Substitutions in a minibinder against FAD assembly factor SdhE

The target is FAD assembly factor SdhE from Rhodospirillales.

Target sequence: MSMAADAELEKRRKQLRFRSWHRGTQEADLIIGTFADQNVGSMDATELDLFERVLEIPDPVLYDWIIGNSAPTENMHNKVLDALLSFKYTPNKR

Starting binder sequence: SEKARLLRELGRLFREVGERLSPETFDRVKRKIMERYTLAEAVERVREAVERGEVEKLKAILR

Folding the sequences together gives this model.
């Protein structure tokens, strides 16, 4: 992968981290933003495409899935959404 | 669920913290707290600061 492509990928990662932290409620910001901080750096371009689709889901729906009140109802599953829904929020306490 | 309860409480507390810190400082403090603590520990730490009127002390996490 070229250095120019790497730089573009990192710029996209920064944009998606920003979107993750600016959802409009603290609750959504906290969990989606923390997930992005921990995961976006290792995502390739395909995974970033999938994550962008996840961020387009309205927060009332997405947040309900995250906290377990409901589950995805159709072909909304993708590997990034599944990772977000199974995200164990357990930061390093030490 | 416990996660949902903790997120709602932390969200409420952070709305109060955000009134006391500049937006840039608040973003940095919030992200660092979420990086270092479990949800339960974050609620405990932030609640203590809010109840004591010592929100500015949360900035110490940035050091």
């Amino acid at each position: 992968m070229s250095m120019a492509a790497d730089a573009e990928l990192e710029k996209r990662r920064k944009q998606l981290r920003f979107r993750s932290w600016h959802r409009g409620t603290q609750e959504a910001d906290l969990i989606i933003g923390t997930f992005a901080d921990q995961n976006v750096g290792s995502m390739d371009a395909t995974e970033l495409d999938l994550f962008e689709r996840v961020l387009e889901i309205p927060d009332p729906v997405l947040y309900d899935w995250i906290i377990g009140n409901s589950a995805p109802t159709e072909n909304m599953h993708n590997k990034v959404l599944d990772a977000l829904l199974s995200f164990k929020y357990t930061p390093n306490k030490r | 669920s416990e996660k949902a309860r903790l997120l709602r409480e932390l969200g409420r507390l952070f709305r109060e913290v955000g009134e006391r810190l500049s937006p840039e400082t608040f973003d940095r403090v919030k992200r660092k707290i979420m990086e270092r603590y479990t949800l339960a520990e974050a609620v405990e730490r932030v609640r203590e600061a809010v109840e004591r009127g010592e929100v500015e002390k949360l900035k110490a996490i940035l050091r």

All structures and changes in binding described here are computed predictions, with no measurement to confirm them.

The starting design is the first incumbent, or best design so far. Its Arg31, on helix 2, rests against target Trp21 and forms a salt bridge with target Asp37, while its Arg36 grazes target Pro91 and Lys93. What is the net effect on binding of Arg31Tyr with Arg36Gln?

Prediction: A large net loss. The variant cannot be placed reliably on the target. Losing the charge opposite Asp37 is a plausible cause, but this pair does not separate the substitutions.

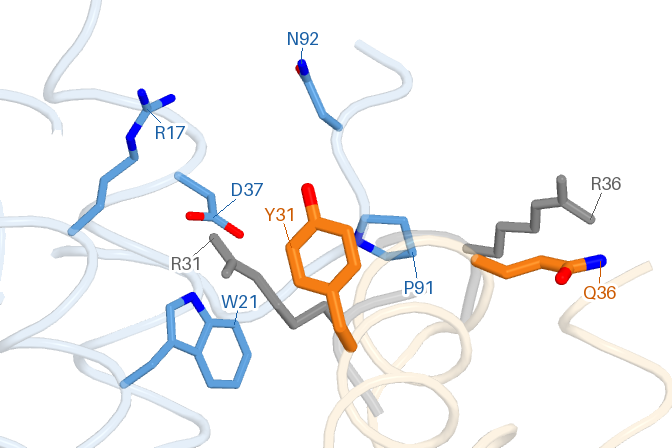
Binder Arg31Tyr and Arg36Gln near target Trp21, Asp37 and Pro91, with old side chains gray, new ones orange and target residues blue. Throughout, dashed lines are the polar contacts of just the one model drawn; the text goes by what most predictions agree on, which may be fewer bonds.

Binder Ala4, on helix 1, lies against target Ile67. How does the Ala4Phe variant fare compared with the incumbent?

Prediction: About equally, so Ala4 stays. The ring reaches target Ile66 as well as Ile67. Elsewhere, polar contacts form with target His22 and Asp29, while hydrogen bonds to target Ile66 and Tyr89 and packing on Tyr63 disappear. These changes may simply cancel.

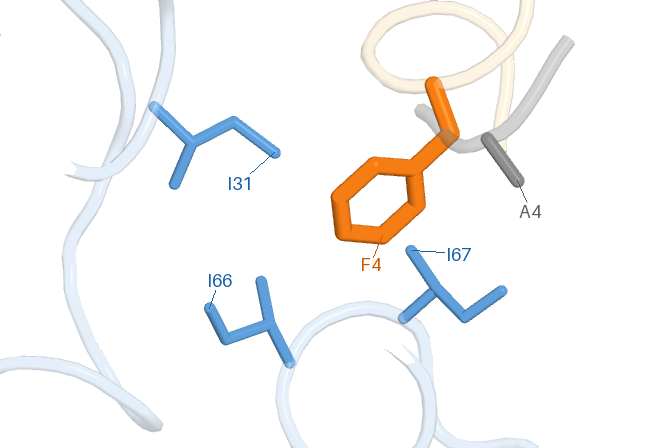
Binder Ala4Phe beside target Ile31, Ile66 and Ile67.

Binder Lys3 hydrogen-bonds to the backbone of target Ile66, and binder Met34 sits among target Trp21, Leu30 and Tyr89. Would Lys3Leu with Met34Leu tighten or loosen the grip?

Prediction: Loosen it. Leu34 keeps methionine's partners, but Leu3 exchanges its hydrogen bond for packing against target Ile67, and binder Lys30 loses its bond to target Gln26. The missing polar contacts may matter, though neither substitution can be blamed alone.

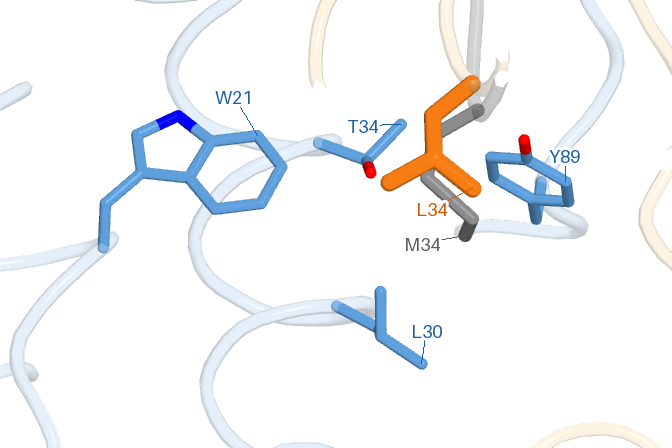
Binder Met34Leu among target Trp21, Leu30, Thr34 and Tyr89.

Ser1, at the binder's tip, only brushes target Ile67. Would the Ser1Phe variant outcompete the incumbent for the target?

Prediction: No, plausibly it would lose. The ring makes little more contact than serine, and binder Met34 slips off target Trp21. The local contacts do not explain the decline.

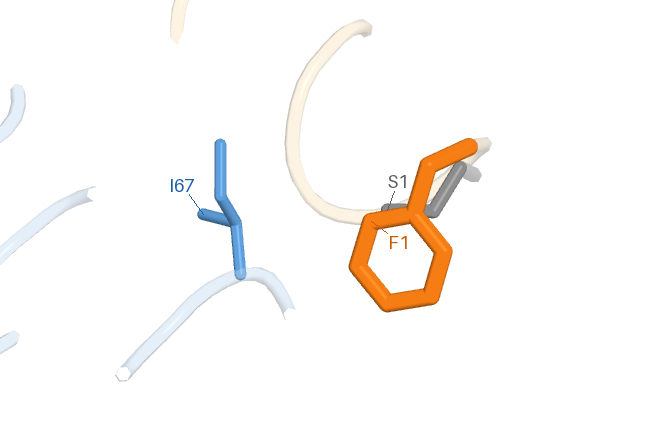
Binder Ser1Phe near target Ile67.

Binder Arg31 engages target Trp21 and Asp37. What is the net effect on binding of Arg31Asn alone?

Prediction: A large net loss. No dependable bound arrangement emerges. Asparagine is short and neutral, so it probably can neither lie along the tryptophan ring as arginine does nor replace its attraction to the aspartate.

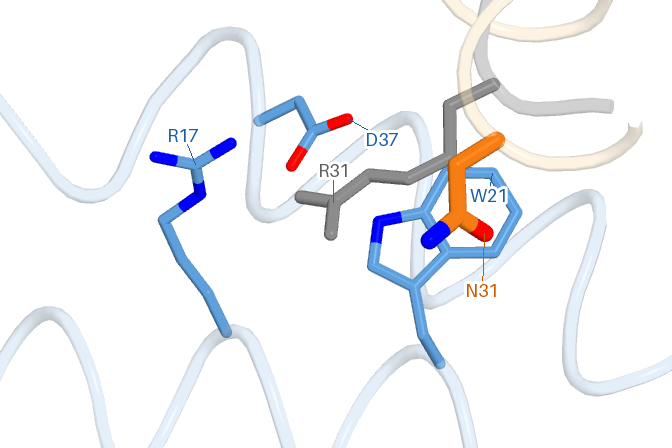
Binder Arg31Asn with target Arg17, Trp21 and Asp37.

Binder Gly11, on helix 1, lightly touches target Gln26, Glu27 and Leu30, and the binder's loop residue Thr38 skims target Tyr89 and Pro91. How does a variant with Gly11Tyr and Thr38Lys fare against the incumbent?

Prediction: Far worse. The complex is too uncertain for contacts to be read. Tyrosine may crowd the target helix where glycine leaves room, but Thr38Lys could also be responsible.

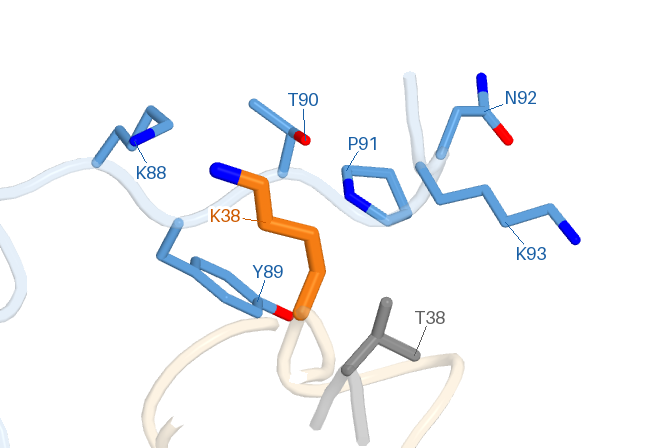
Binder Thr38Lys beside the target loop from Lys88 to Lys93.

Binder Tyr37, in the loop after helix 2, hydrogen-bonds through its backbone to target Tyr89. Would Tyr37Phe tighten or loosen the grip?

Prediction: Neither, likely, and the incumbent stands. The backbone bond survives, and binder Lys30 gains a salt bridge with target Asp29. The hydroxyl appears dispensable, as fits a contact made by the main chain.

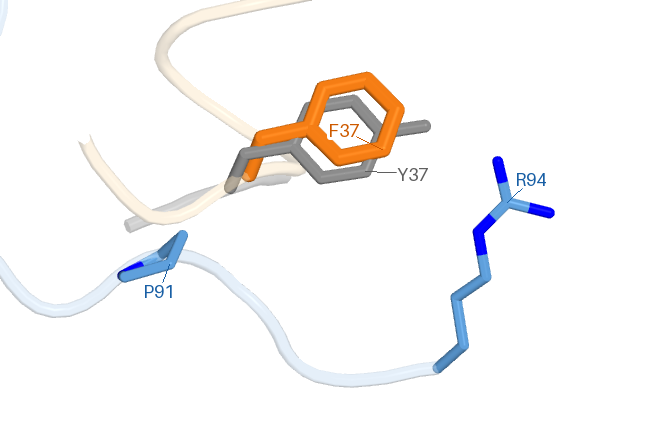
Binder Tyr37Phe near target Pro91 and Arg94.

Binder Leu7, on helix 1, nestles against target Ile31 and Tyr63. Would the Leu7Tyr variant outcompete the incumbent?

Prediction: No, it would probably lose. Tyr7 meets target Leu30 and Ile31 but leaves Tyr63. Binder Lys30 gains a salt bridge to target Asp29 and binder Met34 reaches target Thr34, yet these do not compensate. A large ring with a polar tip may fit this hydrophobic patch poorly.

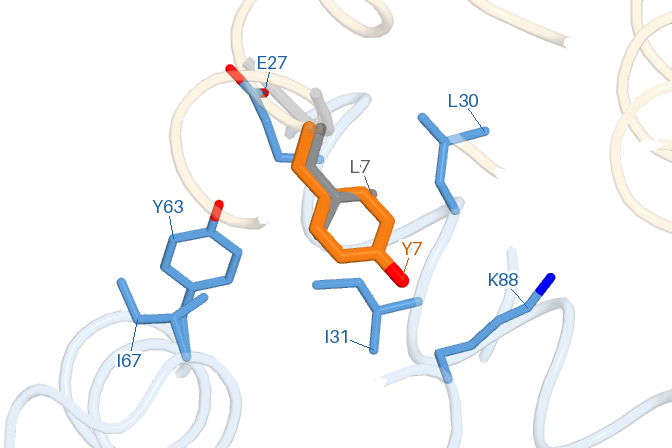
Binder Leu7Tyr among target Glu27, Leu30, Ile31 and Tyr63.

Binder Lys30, on helix 2, lies across target Trp21 and Leu30 and hydrogen-bonds to target Gln26. What is the net effect on binding of Lys30Asn?

Prediction: A large net loss. The variant has no reliable placement. Lysine offers a hydrocarbon stem for packing and a charged tip for polar partners, and asparagine is probably too short to do both jobs.

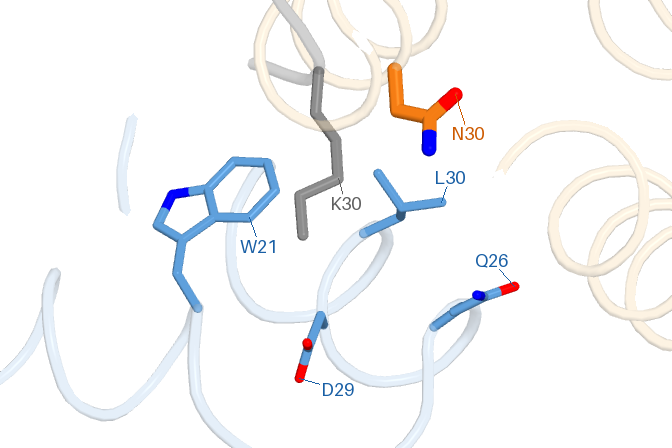
Binder Lys30Asn with target Trp21, Gln26, Asp29 and Leu30.

Binder Leu7 contacts target Ile31 and Tyr63, and the backbone of binder Tyr37 bonds to target Tyr89. How does a variant with Leu7Ile and Tyr37Leu fare compared with the incumbent?

Prediction: Better, and it becomes the incumbent, carrying both substitutions forward. Ile7 keeps leucine's partners and adds target Glu27 and Leu30, whereas Leu37 loses the backbone bond and just grazes target Pro91. Binder Lys3 now meets target Tyr89, binder Lys30 trades target Leu30 for a salt bridge with Asp29, and binder Met34 moves from target Tyr89 to Thr34. Isoleucine's branching may suit the target helix, but its share of the gain is not isolated.

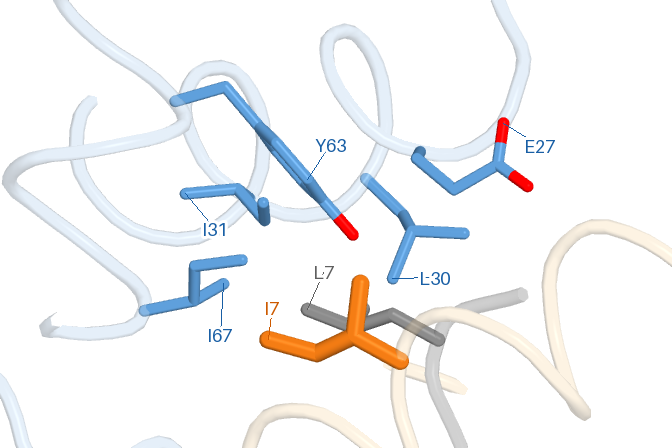
Binder Leu7Ile among target Glu27, Leu30, Ile31 and Tyr63.

Binder Gly11 makes only glancing contact with target Gln26, Glu27 and Leu30, while binder Leu39, on helix 3, leans on target Tyr89. Would Gly11Lys with Leu39Trp tighten or loosen the grip?

Prediction: Loosen it greatly. No trustworthy complex results. Both variants that enlarge Gly11 fare badly, suggesting limited room, but each has a second substitution, and the bulky tryptophan could be at fault here.

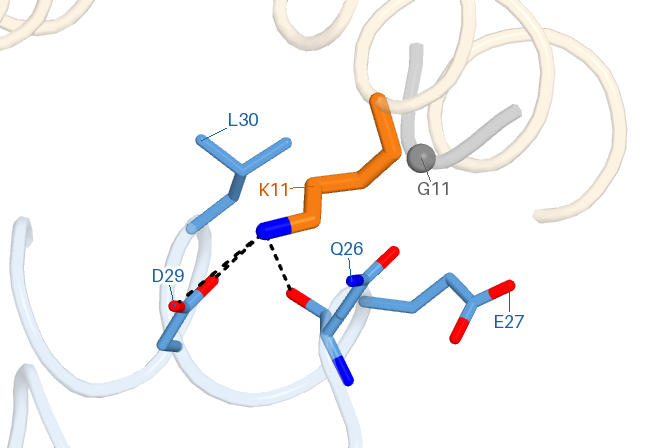
Binder Gly11Lys facing target Gln26, Glu27, Asp29 and Leu30.

Binder Arg8, on helix 1, scarcely reaches target Glu27 and Tyr63. Would the Arg8Tyr variant outcompete the incumbent?

Prediction: No, plausibly it would lose. Tyrosine is just as peripheral, while binder Lys3 loses its bond to target Ile66 and binder Met34 leaves target Thr34. Arginine may help by attracting Glu27 even without a direct salt bridge.

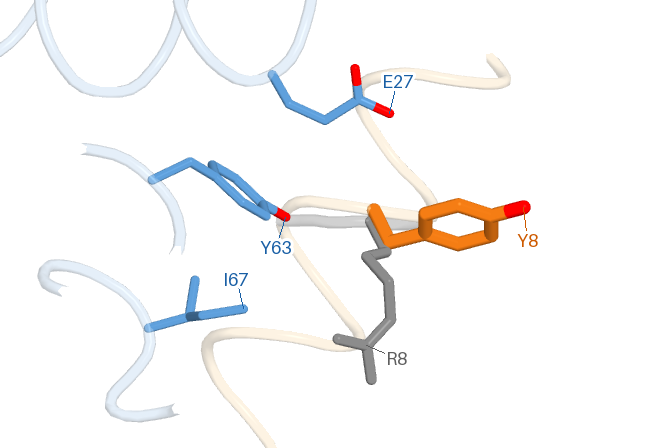
Binder Arg8Tyr near target Glu27, Tyr63 and Ile67.

Binder Arg15, further along helix 1, forms a salt bridge with target Glu27. What is the net effect on binding of Arg15Gln?

Prediction: A net loss. Glutamine merely brushes target Gln26, although binder Lys30 regains target Leu30. The likely cost is the salt bridge, which a neutral amide cannot make.

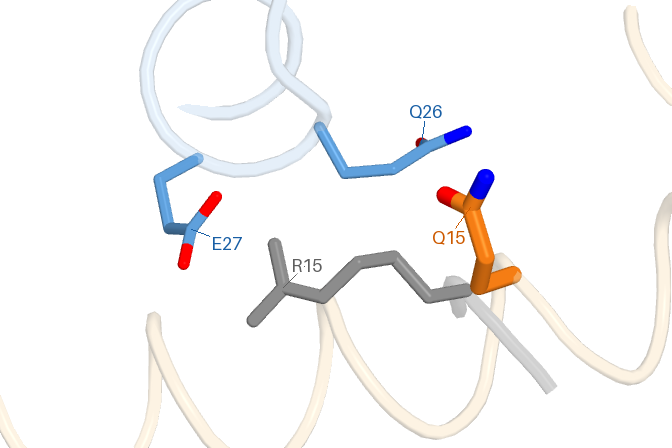
Binder Arg15Gln beside target Gln26 and Glu27.

Binder Arg31 still rests on target Trp21 and pairs with target Asp37. How does the Arg31Leu variant fare compared with the incumbent?

Prediction: Far worse. Leucine keeps contact with Trp21 but has no charge for Asp37. Binder Lys3 also loses its bond to target Ile66, and binder Thr38 its packing on target Pro91. Covering the tryptophan appears insufficient without arginine's reach and charge.

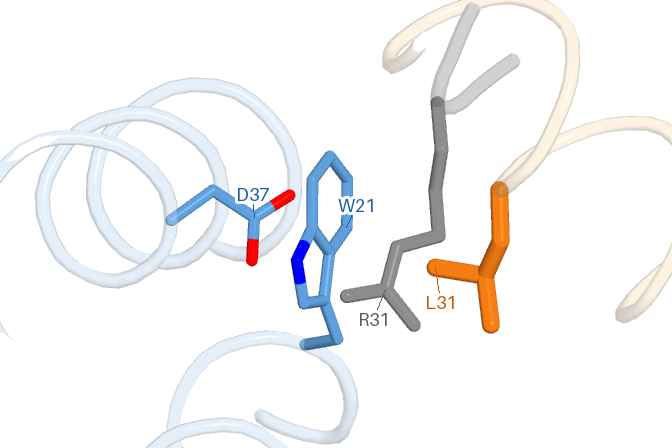
Binder Arg31Leu with target Trp21 and Asp37.

Binder Leu39 sits against target Tyr89. Would Leu39Met tighten or loosen the grip?

Prediction: Loosen it. Methionine still touches Tyr89. Binder Met34 returns to that tyrosine from target Thr34, while binder Lys3 leaves it. These exchanges give no clear explanation, though the more flexible methionine may cost more to hold in place.

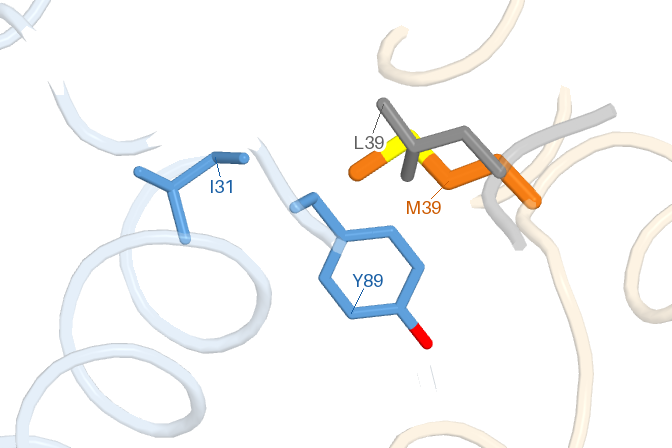
Binder Leu39Met near target Ile31 and Tyr89.

Binder Lys3 bonds to the backbone of target Ile66 and lies against target Tyr89. Would the Lys3Gln variant outcompete the incumbent?

Prediction: Yes, plausibly it would, and it becomes the incumbent. Gln3 hydrogen-bonds to the backbone of target Phe87 and Tyr89. Its amide can both donate and accept, which probably suits this loop. Binder Met34 regains its packing and backbone bond with target Tyr89, and binder Lys30 returns to target Leu30. The gain comes even though binder Ile7 leaves target Ile31 and binder Arg31 loses its salt bridge, so that bridge may be only part of arginine's value.

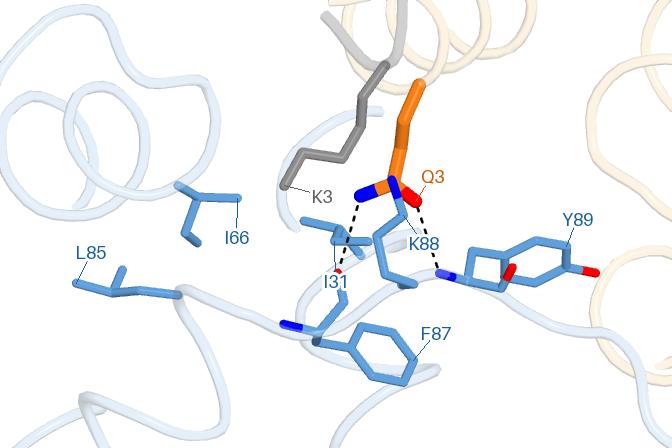
Binder Lys3Gln with target Ile66, Phe87, Lys88 and Tyr89.

Binder Arg15 pairs with target Glu27, and the backbone of binder Leu37 now bonds to target Tyr89. What is the net effect on binding of Arg15His with Leu37Tyr?

Prediction: A large net loss. Tyr37 keeps the backbone bond, but His15, shorter and mostly uncharged, gives up the salt bridge and only skims target Gln26. This echoes Arg15Gln, although the return to tyrosine may add to the loss.

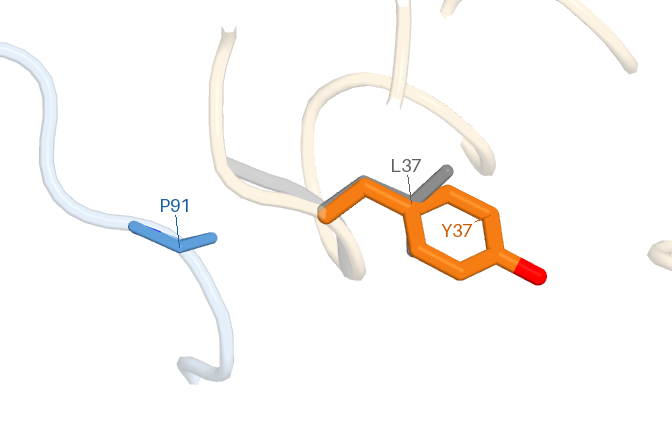
Binder Leu37Tyr near target Pro91.

Binder Leu39 remains against the ring of target Tyr89. How does the Leu39Gln variant fare compared with the incumbent?

Prediction: Worse. Glutamine still meets Tyr89, but binder Met34 no longer packs there. Binder Ile7 recovers target Ile31 and binder Arg31 its bridge to target Asp37, without making up the difference. Since methionine also falls short, leucine's branched shape may matter along with its hydrophobicity.

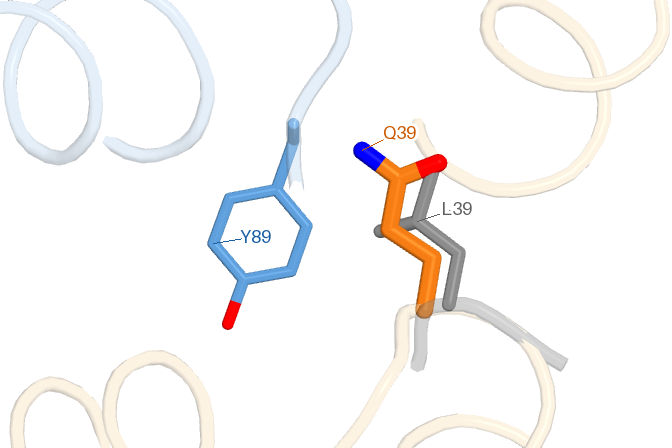
Binder Leu39Gln beside target Tyr89.

The best design overall carries Lys3Gln, Leu7Ile and Tyr37Leu. It is predicted to bind far better than the starting design, with a confidently modelled interface.

Final binder sequence: SEQARLIRELGRLFREVGERLSPETFDRVKRKIMERLTLAEAVERVREAVERGEVEKLKAILR

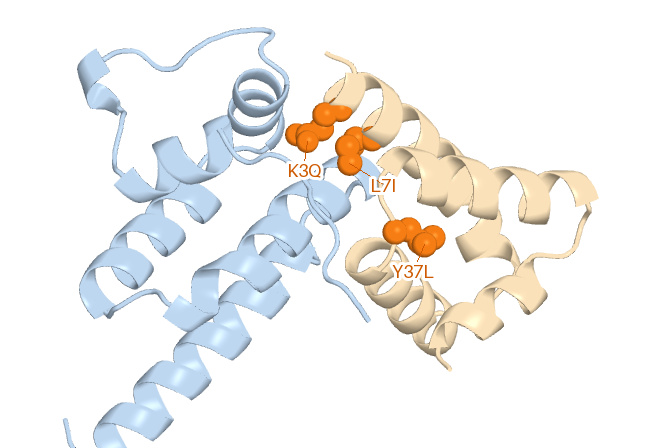
The whole final complex, with the target pale blue, the binder pale orange and the side chains changed by Lys3Gln, Leu7Ile and Tyr37Leu as orange spheres.

The predictions favor a binder that covers target Trp21, Leu30 and Tyr89 with hydrocarbon and meets the nearby acidic residues with long, positive side chains. Binder Leu10, Phe14 and Met34 cover target Leu30 in the model, and leucine is preferred to methionine or glutamine at binder position 39, against target Tyr89. Single substitutions point most strongly to binder Lys30 and Arg31, both on target Trp21, and also support binder Arg15 opposite target Glu27.

At binder position 3, the predictions favor glutamine, whose amide bonds to the target loop's backbone. They favor binder Ile7 and Leu37 as a pair. They disfavor shortening or neutralizing binder positions 15, 30 and 31, and the aromatic rings tried at positions 1, 7 and 8. Keeping binder Gly11 small also looks prudent, though that rests only on paired substitutions.